The target is major allergen I polypeptide chain 1-like isoform X2 from Pinnipedia.

Target sequence: MKPAGALVLLWAASLLLSGRDCKICSAVSDDVTLFLTGTTEEYVQEVAQYRNESIILENAKSLKECIDGKMTADDKTNAVNVLDKIYASPLC

Starting nanobody sequence: QLQLVESGGGLVQAGGSMRLSCAASRNVYTYLVGWHRQAPGKQRELVAKIIAGVIEYADSVKGRFTISRDNTKNTVYLQMNSLKVEDTAVYYCAAYRLFMPEEYWGQGTQVTVSS

Structure prediction before any mutation:
């Protein structure tokens, strides 16, 4: 797994470990899914539902474009498959 | 709640084509949506899955089956080409979100491939 893919997986795992509300887990699931596999527009629109400040949205766009430039389609598929093996928290 | 309804199954000759539809009661773009199949006396197996822009197939169907999605209709399709008698099964649509325990299943649609 490339270093960029590993960092995204660690980021996703940390979000899941901090959330205990089923609504929070749902938002994390959507966020991680769109970050990995969605378009930049889809991801930025998801972020905007929670934080609609221009600097945050500009940072989200830049981060998504950076990750898309470093991850191949195969990398994204592998990351999804690893995440698919992670079971939901009992609290979710 | 998410409801899934499969359609499009039936009888087809070997070498033929068929398209299955999985109509969802709401948008499933961020769900992992999978087509599964269960032949008589066999365990259910994943055939294809789609989540946002990522698609994966079982080795037995690569090159013959294509999964696709129309988000305006909340529908996921399975295009099955070059069908073999071994593809005979009940085909199920299932959906779940990554990290979430809830799995949603349709009732299934029968596909029968005759030689």
């Amino acid at each position: 797994m490339k270093p960029a893919g590993a960092l995204v997986l660690l980021w996703a795992a940390s979000l899941l470990l901090s959330g205990r509300d089923c609504k929070i887990c749902s938002a994390v699931s959507d966020d991680v899914t769109l970050f990995l596999t969605g378009t930049t527009e889809e991801y930025v629109q998801e972020v905007a539902q929670y934080r609609n400040e221009s600097i945050i949205l500009e940072n989200a766009k830049s981060l998504k474009e950076c990750i898309d430039g470093k991850m191949t389609a195969d990398d994204k598929t592998n990351a999804v498959n690893v995440l698919d093996k992670i079971y939901a928290s009992p609290l979710c | 709640q998410l409801q899934l309804v499969e359609s499009g199954g039936g009888l087809v000759q070997a070498g033929g084509s068929m398209r299955l539809s999985c109509a969802a009661s709401r948008n499933v773009y961020t769900y992992l949506v999978g087509w599964h199949r269960q032949a008589p006396g066999k365990q259910r197996e994943l055939v294809a899955k789609i989540i946002a822009g990522v698609i994966e197939y079982a080795d037995s169907v690569k090159g013959r089956f294509t999964i696709s999605r129309d988000n305006t209709k909340n529908t996921v399709y399975l295009q099955m080409n070059s069908l073999k008698v071994e593809d005979t099964a009940v085909y199920y649509c299932a959906a779940y979100r990554l990290f979430m325990p809830e799995e949603y299943w349709g009732q299934g649609t029968q596909v029968t491939v005759s030689s």

All structures and changes in binding described here are computational predictions, not laboratory measurements.

Arg97Lys, in CDR3 of the nanobody, is a better predicted binder than the starting sequence and becomes the working design. Lysine keeps the salt bridge to target Asp30 and a hydrogen bond to target Ser26, but not arginine's bond to the Ser26 backbone. Binder Lys49 also loses its salt bridge to target Asp84, so the contacts do not explain the gain.

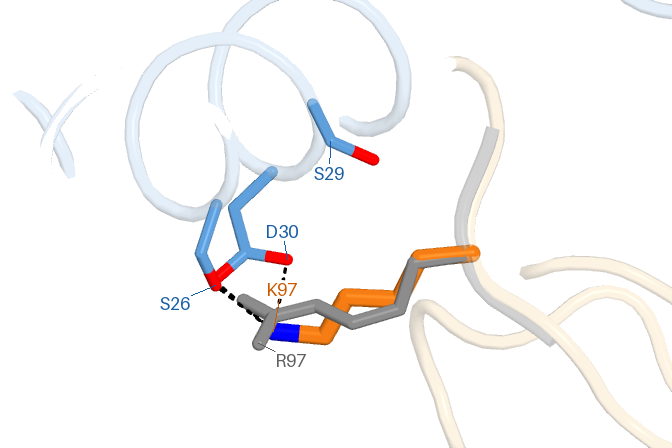
Arg97Lys, with the old side chain in gray, the new one in orange and target Ser26, Ser29 and Asp30 in blue. These views use one predicted model apiece and draw its polar contacts as dashes; the text goes by what most predictions agree on, which may be fewer bonds.

Val54Leu, in CDR2, gives a predicted gain and is carried forward. Valine rests against target Thr37 and Thr77, and leucine additionally reaches Lys76 and Val80. The longer aliphatic side chain probably fills the space between these helical residues more completely.

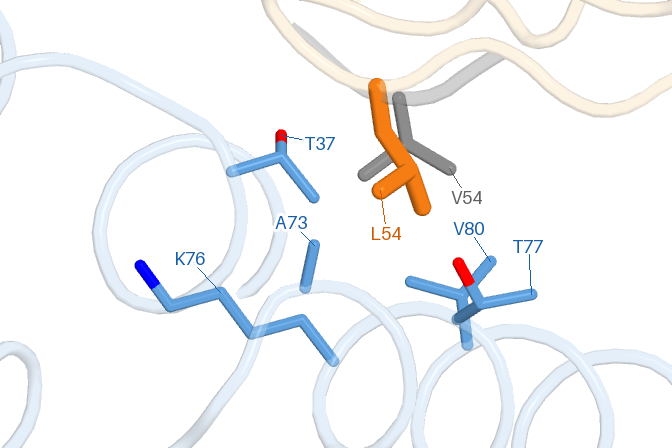
Val54Leu with target Thr37, Lys76, Thr77 and Val80.

The CDR3 variant Tyr96Leu/Leu98Val/Met100Phe is a much poorer predicted binder. In the working design, Tyr96 hydrogen-bonds to target Asp84, Leu98 lies against target Val80 and Asp84, and Met100 covers target Cys25 and Ser26. The variant cannot be placed reliably on the target, and the loss cannot be assigned to any one replacement.

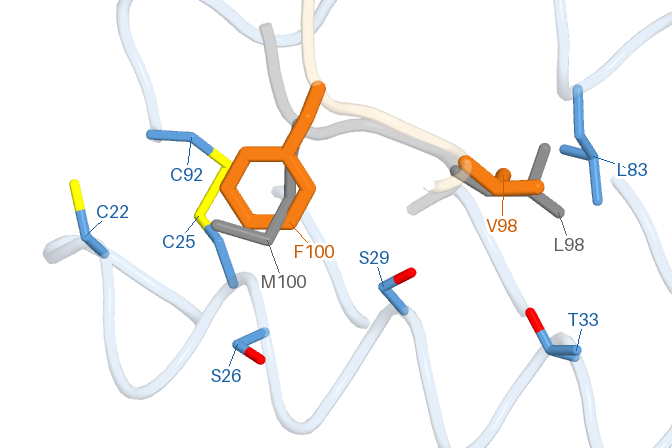
Leu98Val and Met100Phe with target Cys25, Ser26, Ser29 and Leu83.

Glu56Gln, in CDR2, is predicted to be neutral and is not retained. The amide still touches target Thr77 but lacks glutamate's hydrogen bond to target Asn81. Binder Phe99 gains packing and a backbone hydrogen bond with target Ala88, which may compensate.

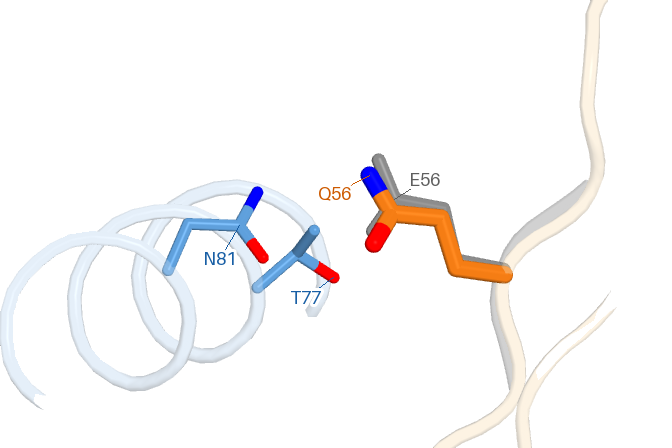
Glu56Gln with target Thr77 and Asn81.

Lys97Ser causes a large predicted loss, leaving no dependable model of the complex. Serine is short and uncharged, so it cannot reproduce the lysine's salt bridge to target Asp30, which may be needed to anchor CDR3.

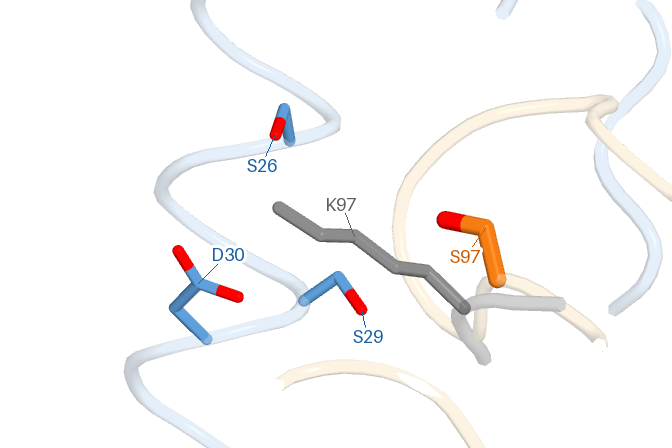
Lys97Ser overlaid on the working design's pose, with target Ser26, Ser29 and Asp30.

Phe99Leu, in CDR3, leaves predicted binding essentially unchanged, and the working design keeps phenylalanine. Leucine still meets target Leu16 and Leu83, gives up Ser29, Val32 and Tyr87, and picks up Ile86, while its backbone hydrogen bond moves from target Ser89 to Ala88. This largely hydrophobic patch apparently does not require an aromatic ring.

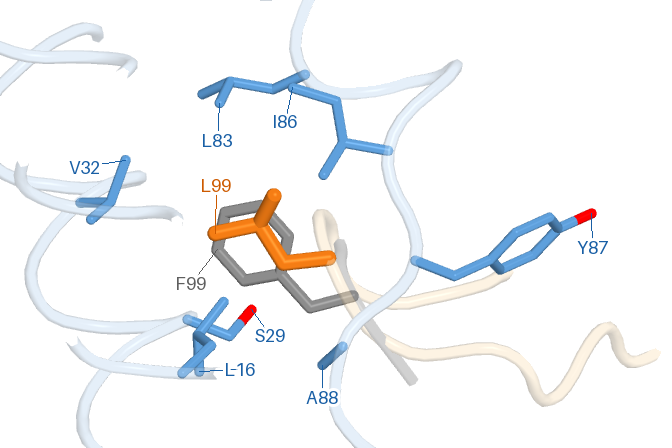
Phe99Leu with target Leu16, Val32, Leu83 and Ile86.

Thr30Gln/Ala52Ser/Lys97Asn, which alters every CDR, is predicted to be strongly deleterious. Beforehand, binder Thr30 and Lys97 both make polar contacts with target Asp30, and binder Ala52 sits against target Thr37; afterwards, the binding geometry is uncertain. Removal of the charge at position 97 is a plausible cause, given Lys97Ser, but the other replacements may contribute.

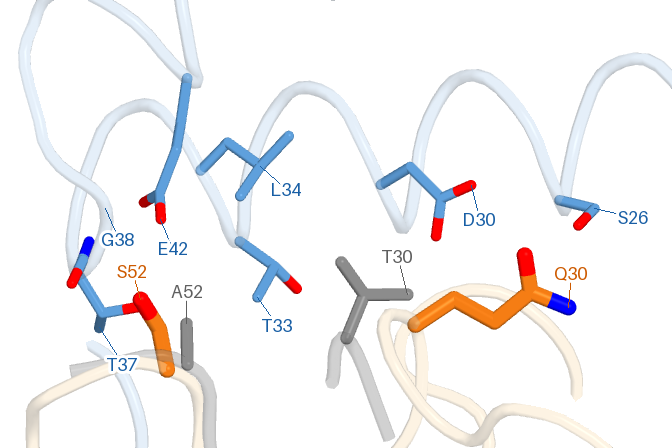
Thr30Gln and Ala52Ser overlaid on the working design's pose, with target Asp30, Thr33, Leu34 and Thr37.

Phe99Lys is a poorer predicted binder. Lysine touches target Leu16 and hydrogen-bonds to the Tyr87 backbone, but loses the ring's packing against Ser29, Val32, Leu83 and Tyr87. A charged, flexible side chain is probably a poor match for this mostly nonpolar surface.

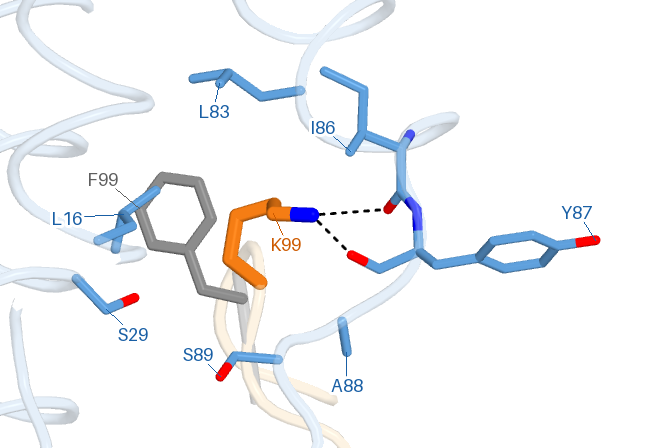
Phe99Lys with target Leu16, Ser29, Leu83 and Tyr87.

Tyr29Phe, in CDR1, brings a predicted loss. The ring stays against target Leu34 and Glu42, but without the hydroxyl it cannot hydrogen-bond to Glu42. Binder Leu54 also loses contact with target Thr77 and Val80, suggesting that the bond helps to seat the neighboring loop as well.

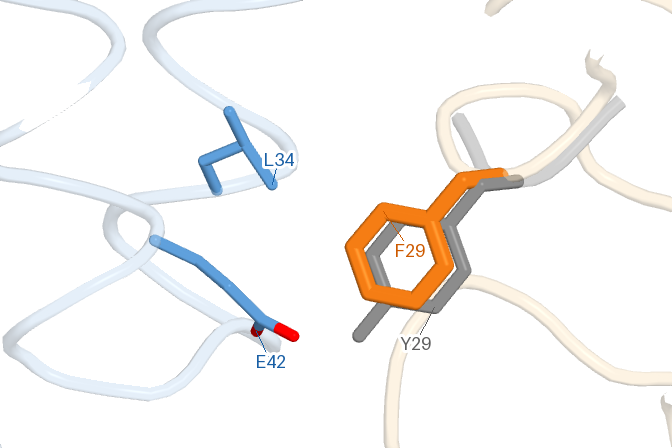
Tyr29Phe with target Leu34 and Glu42.

Leu54Phe is predicted to be deleterious. Phenylalanine retains target Thr37 and Lys76 but trades Thr77 and Val80 for Ala73. Since valine also ranks below leucine, the site seems to reward a particular length and shape more than bulk.

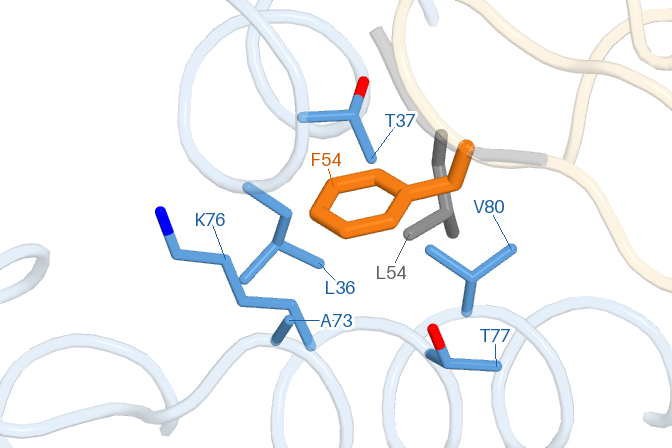
Leu54Phe with target Thr37, Ala73, Lys76, Thr77 and Val80.

With Glu56Arg, the predicted loss is large. Arginine remains against target Thr77, but the hydrogen bond to target Asn81 disappears, as does the contact of binder Leu54 with target Val80. Glutamine gives up the same bond without penalty, so the likelier cause is arginine's size or its positive charge, perhaps acting on binder Lys49, which also binds Asn81 in the model.

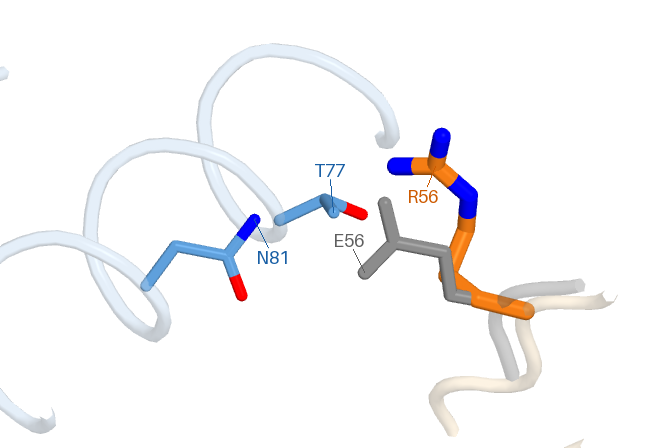
Glu56Arg with target Thr77 and Asn81.

Lys49Glu, in CDR2, makes a much poorer predicted binder. Lysine donates a hydrogen bond to target Asn81, whereas glutamate finds no stable partner, and binder Leu54 separates from target Val80. A carboxylate here may also be repelled by target Asp84.

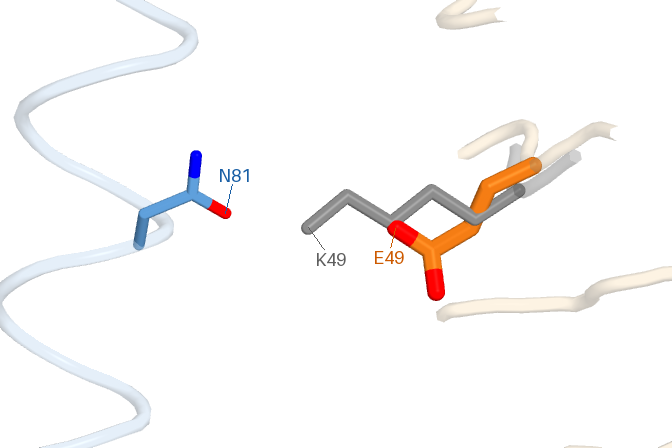
Lys49Glu with target Asn81.

Phe99Ile results in a predicted loss. Isoleucine keeps target Leu16, Ser29 and Leu83, but loses Val32, Tyr87 and the backbone hydrogen bond to Ser89. Because its isomer leucine is tolerated, branching close to the backbone may be what fits poorly.

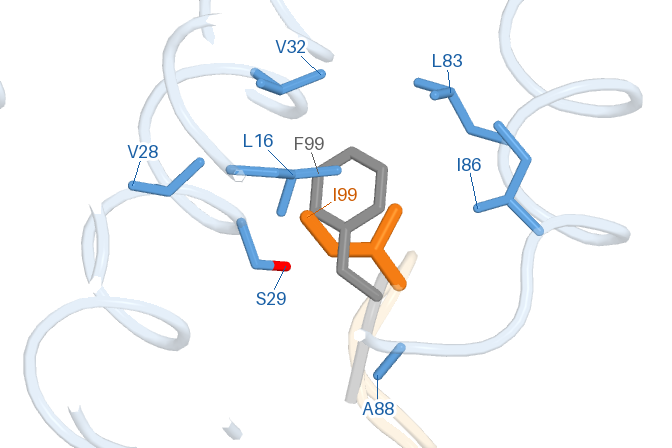
Phe99Ile with target Leu16, Ser29, Val32 and Leu83.

Glu56Asp is predicted to be beneficial and enters the working design. Aspartate keeps the contact with target Thr77 without bonding to Asn81, and binder Phe99 gains a backbone hydrogen bond to target Ala88. The neutral glutamine variant shows similar changes, so contacts alone do not account for the gain. A negative charge on a shorter side chain may suit this position.

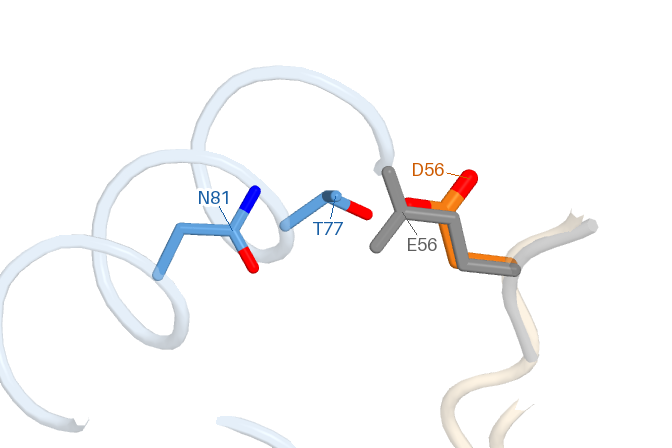
Glu56Asp with target Thr77 and Asn81.

Lys97Gly is predicted to be strongly deleterious, and no trustworthy binding arrangement emerges. Glycine removes the side chain that engages target Ser26 and Asp30 and may also loosen CDR3. As with serine, the result points to a need for a long, positively charged residue.

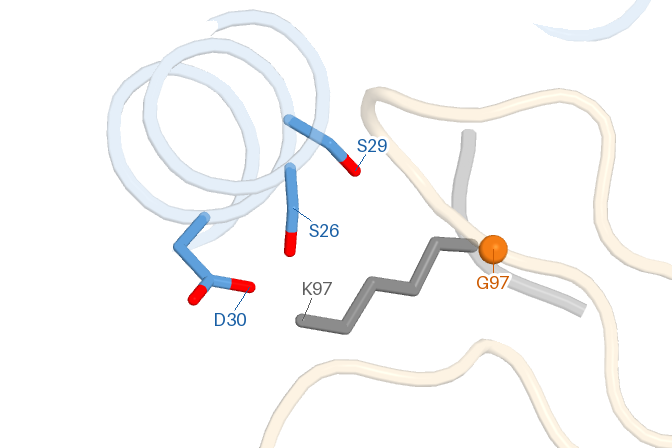
Lys97Gly overlaid on the working design's pose, with target Ser26, Ser29 and Asp30.

Asp56Gly yields a poorer predicted binder. The contact with target Thr77 vanishes, and although binder Leu98 now touches target Val80, this apparently does not make up for the missing packing or charge of aspartate.

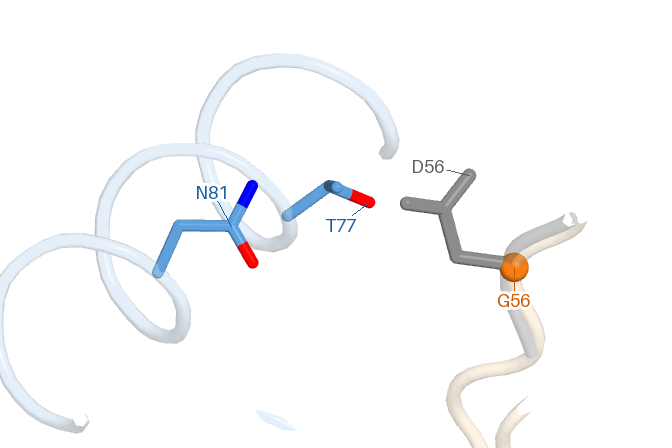
Asp56Gly with target Thr77 and Asn81.

Gly53Arg/Tyr96Gly/Phe99Leu produces a predicted gain, and all three replacements are kept. In CDR2, Arg53 preserves the backbone hydrogen bond to target Thr37 while adding packing against Thr39 and a salt bridge to Glu42. Gly96 gives up tyrosine's contacts with target Asp84, but binder Leu32 now meets that residue and target Val80, which binder Leu54 releases. Leu99 occupies the patch formed by target Leu16, Val32, Leu83 and Ile86. The new salt bridge could contribute, although no variant isolates it.

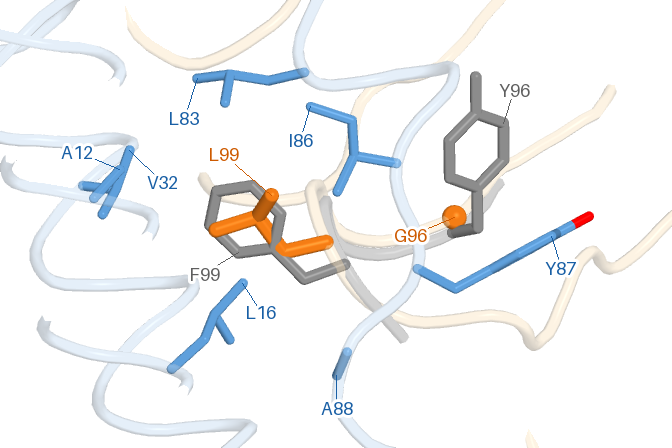
Tyr96Gly and Phe99Leu with target Leu16, Val32, Leu83 and Ile86.

Leu32Ile/Ala52Thr/Lys97Gln incurs a large predicted loss and is set aside. In CDR1, Ile32 keeps target Asp84 but loses Val80. Thr52 adds hydrogen bonds to target Thr37, while binder Arg53 loses its backbone bond to that residue. Gln97 hydrogen-bonds to target Ser26 and Asp30 but cannot form a salt bridge. This agrees with the other uncharged replacements at position 97, though the three effects cannot be separated.

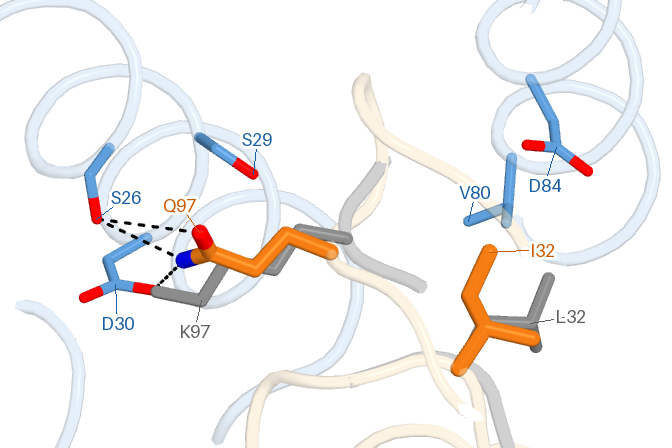
Leu32Ile and Lys97Gln with target Ser26, Asp30, Val80 and Asp84.

The best design overall carries Gly53Arg/Val54Leu/Glu56Asp/Tyr96Gly/Arg97Lys/Phe99Leu. It is a much better predicted binder than the starting nanobody, and its interface is modeled with confidence.

Final sequence: QLQLVESGGGLVQAGGSMRLSCAASRNVYTYLVGWHRQAPGKQRELVAKIIARLIDYADSVKGRFTISRDNTKNTVYLQMNSLKVEDTAVYYCAAGKLLMPEEYWGQGTQVTVSS

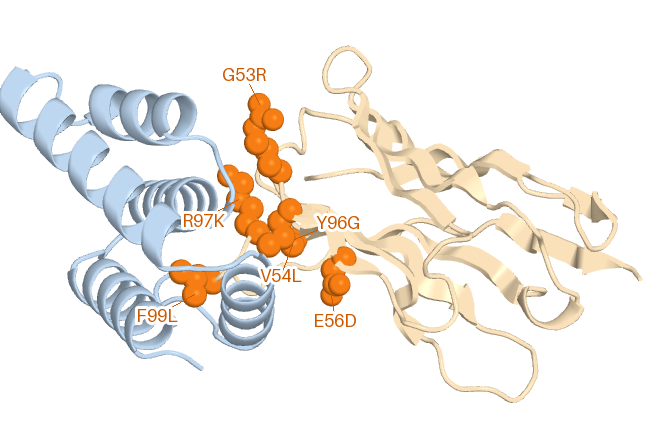
The final complex, with the target in pale blue, the binder in pale orange and side chains that differ from the start as orange spheres.

The predictions favor a binder that combines well-placed charges with closely fitted hydrophobic side chains. Binder position 97 calls for a positive charge facing target Asp30, with lysine preferred to arginine. Lysine is also favored at position 49, next to target Asn81, and tyrosine at position 29, where its hydroxyl reaches target Glu42. Aspartate does best at position 56, against target Thr77. Leucine fits position 54, between target Thr37, Lys76 and Thr77, and either leucine or phenylalanine suits position 99, against target Leu16 and Leu83. Arginine at position 53 and glycine at position 96 are supported only as part of a combined replacement.

The predictions weigh most heavily against removing the charge at binder position 97, reversing it at 49 or 56, or making the combined CDR3 replacement Tyr96Leu/Leu98Val/Met100Phe. They also disfavor losing the hydroxyl at 29, and placing phenylalanine at 54, glycine at 56, or lysine or isoleucine at 99.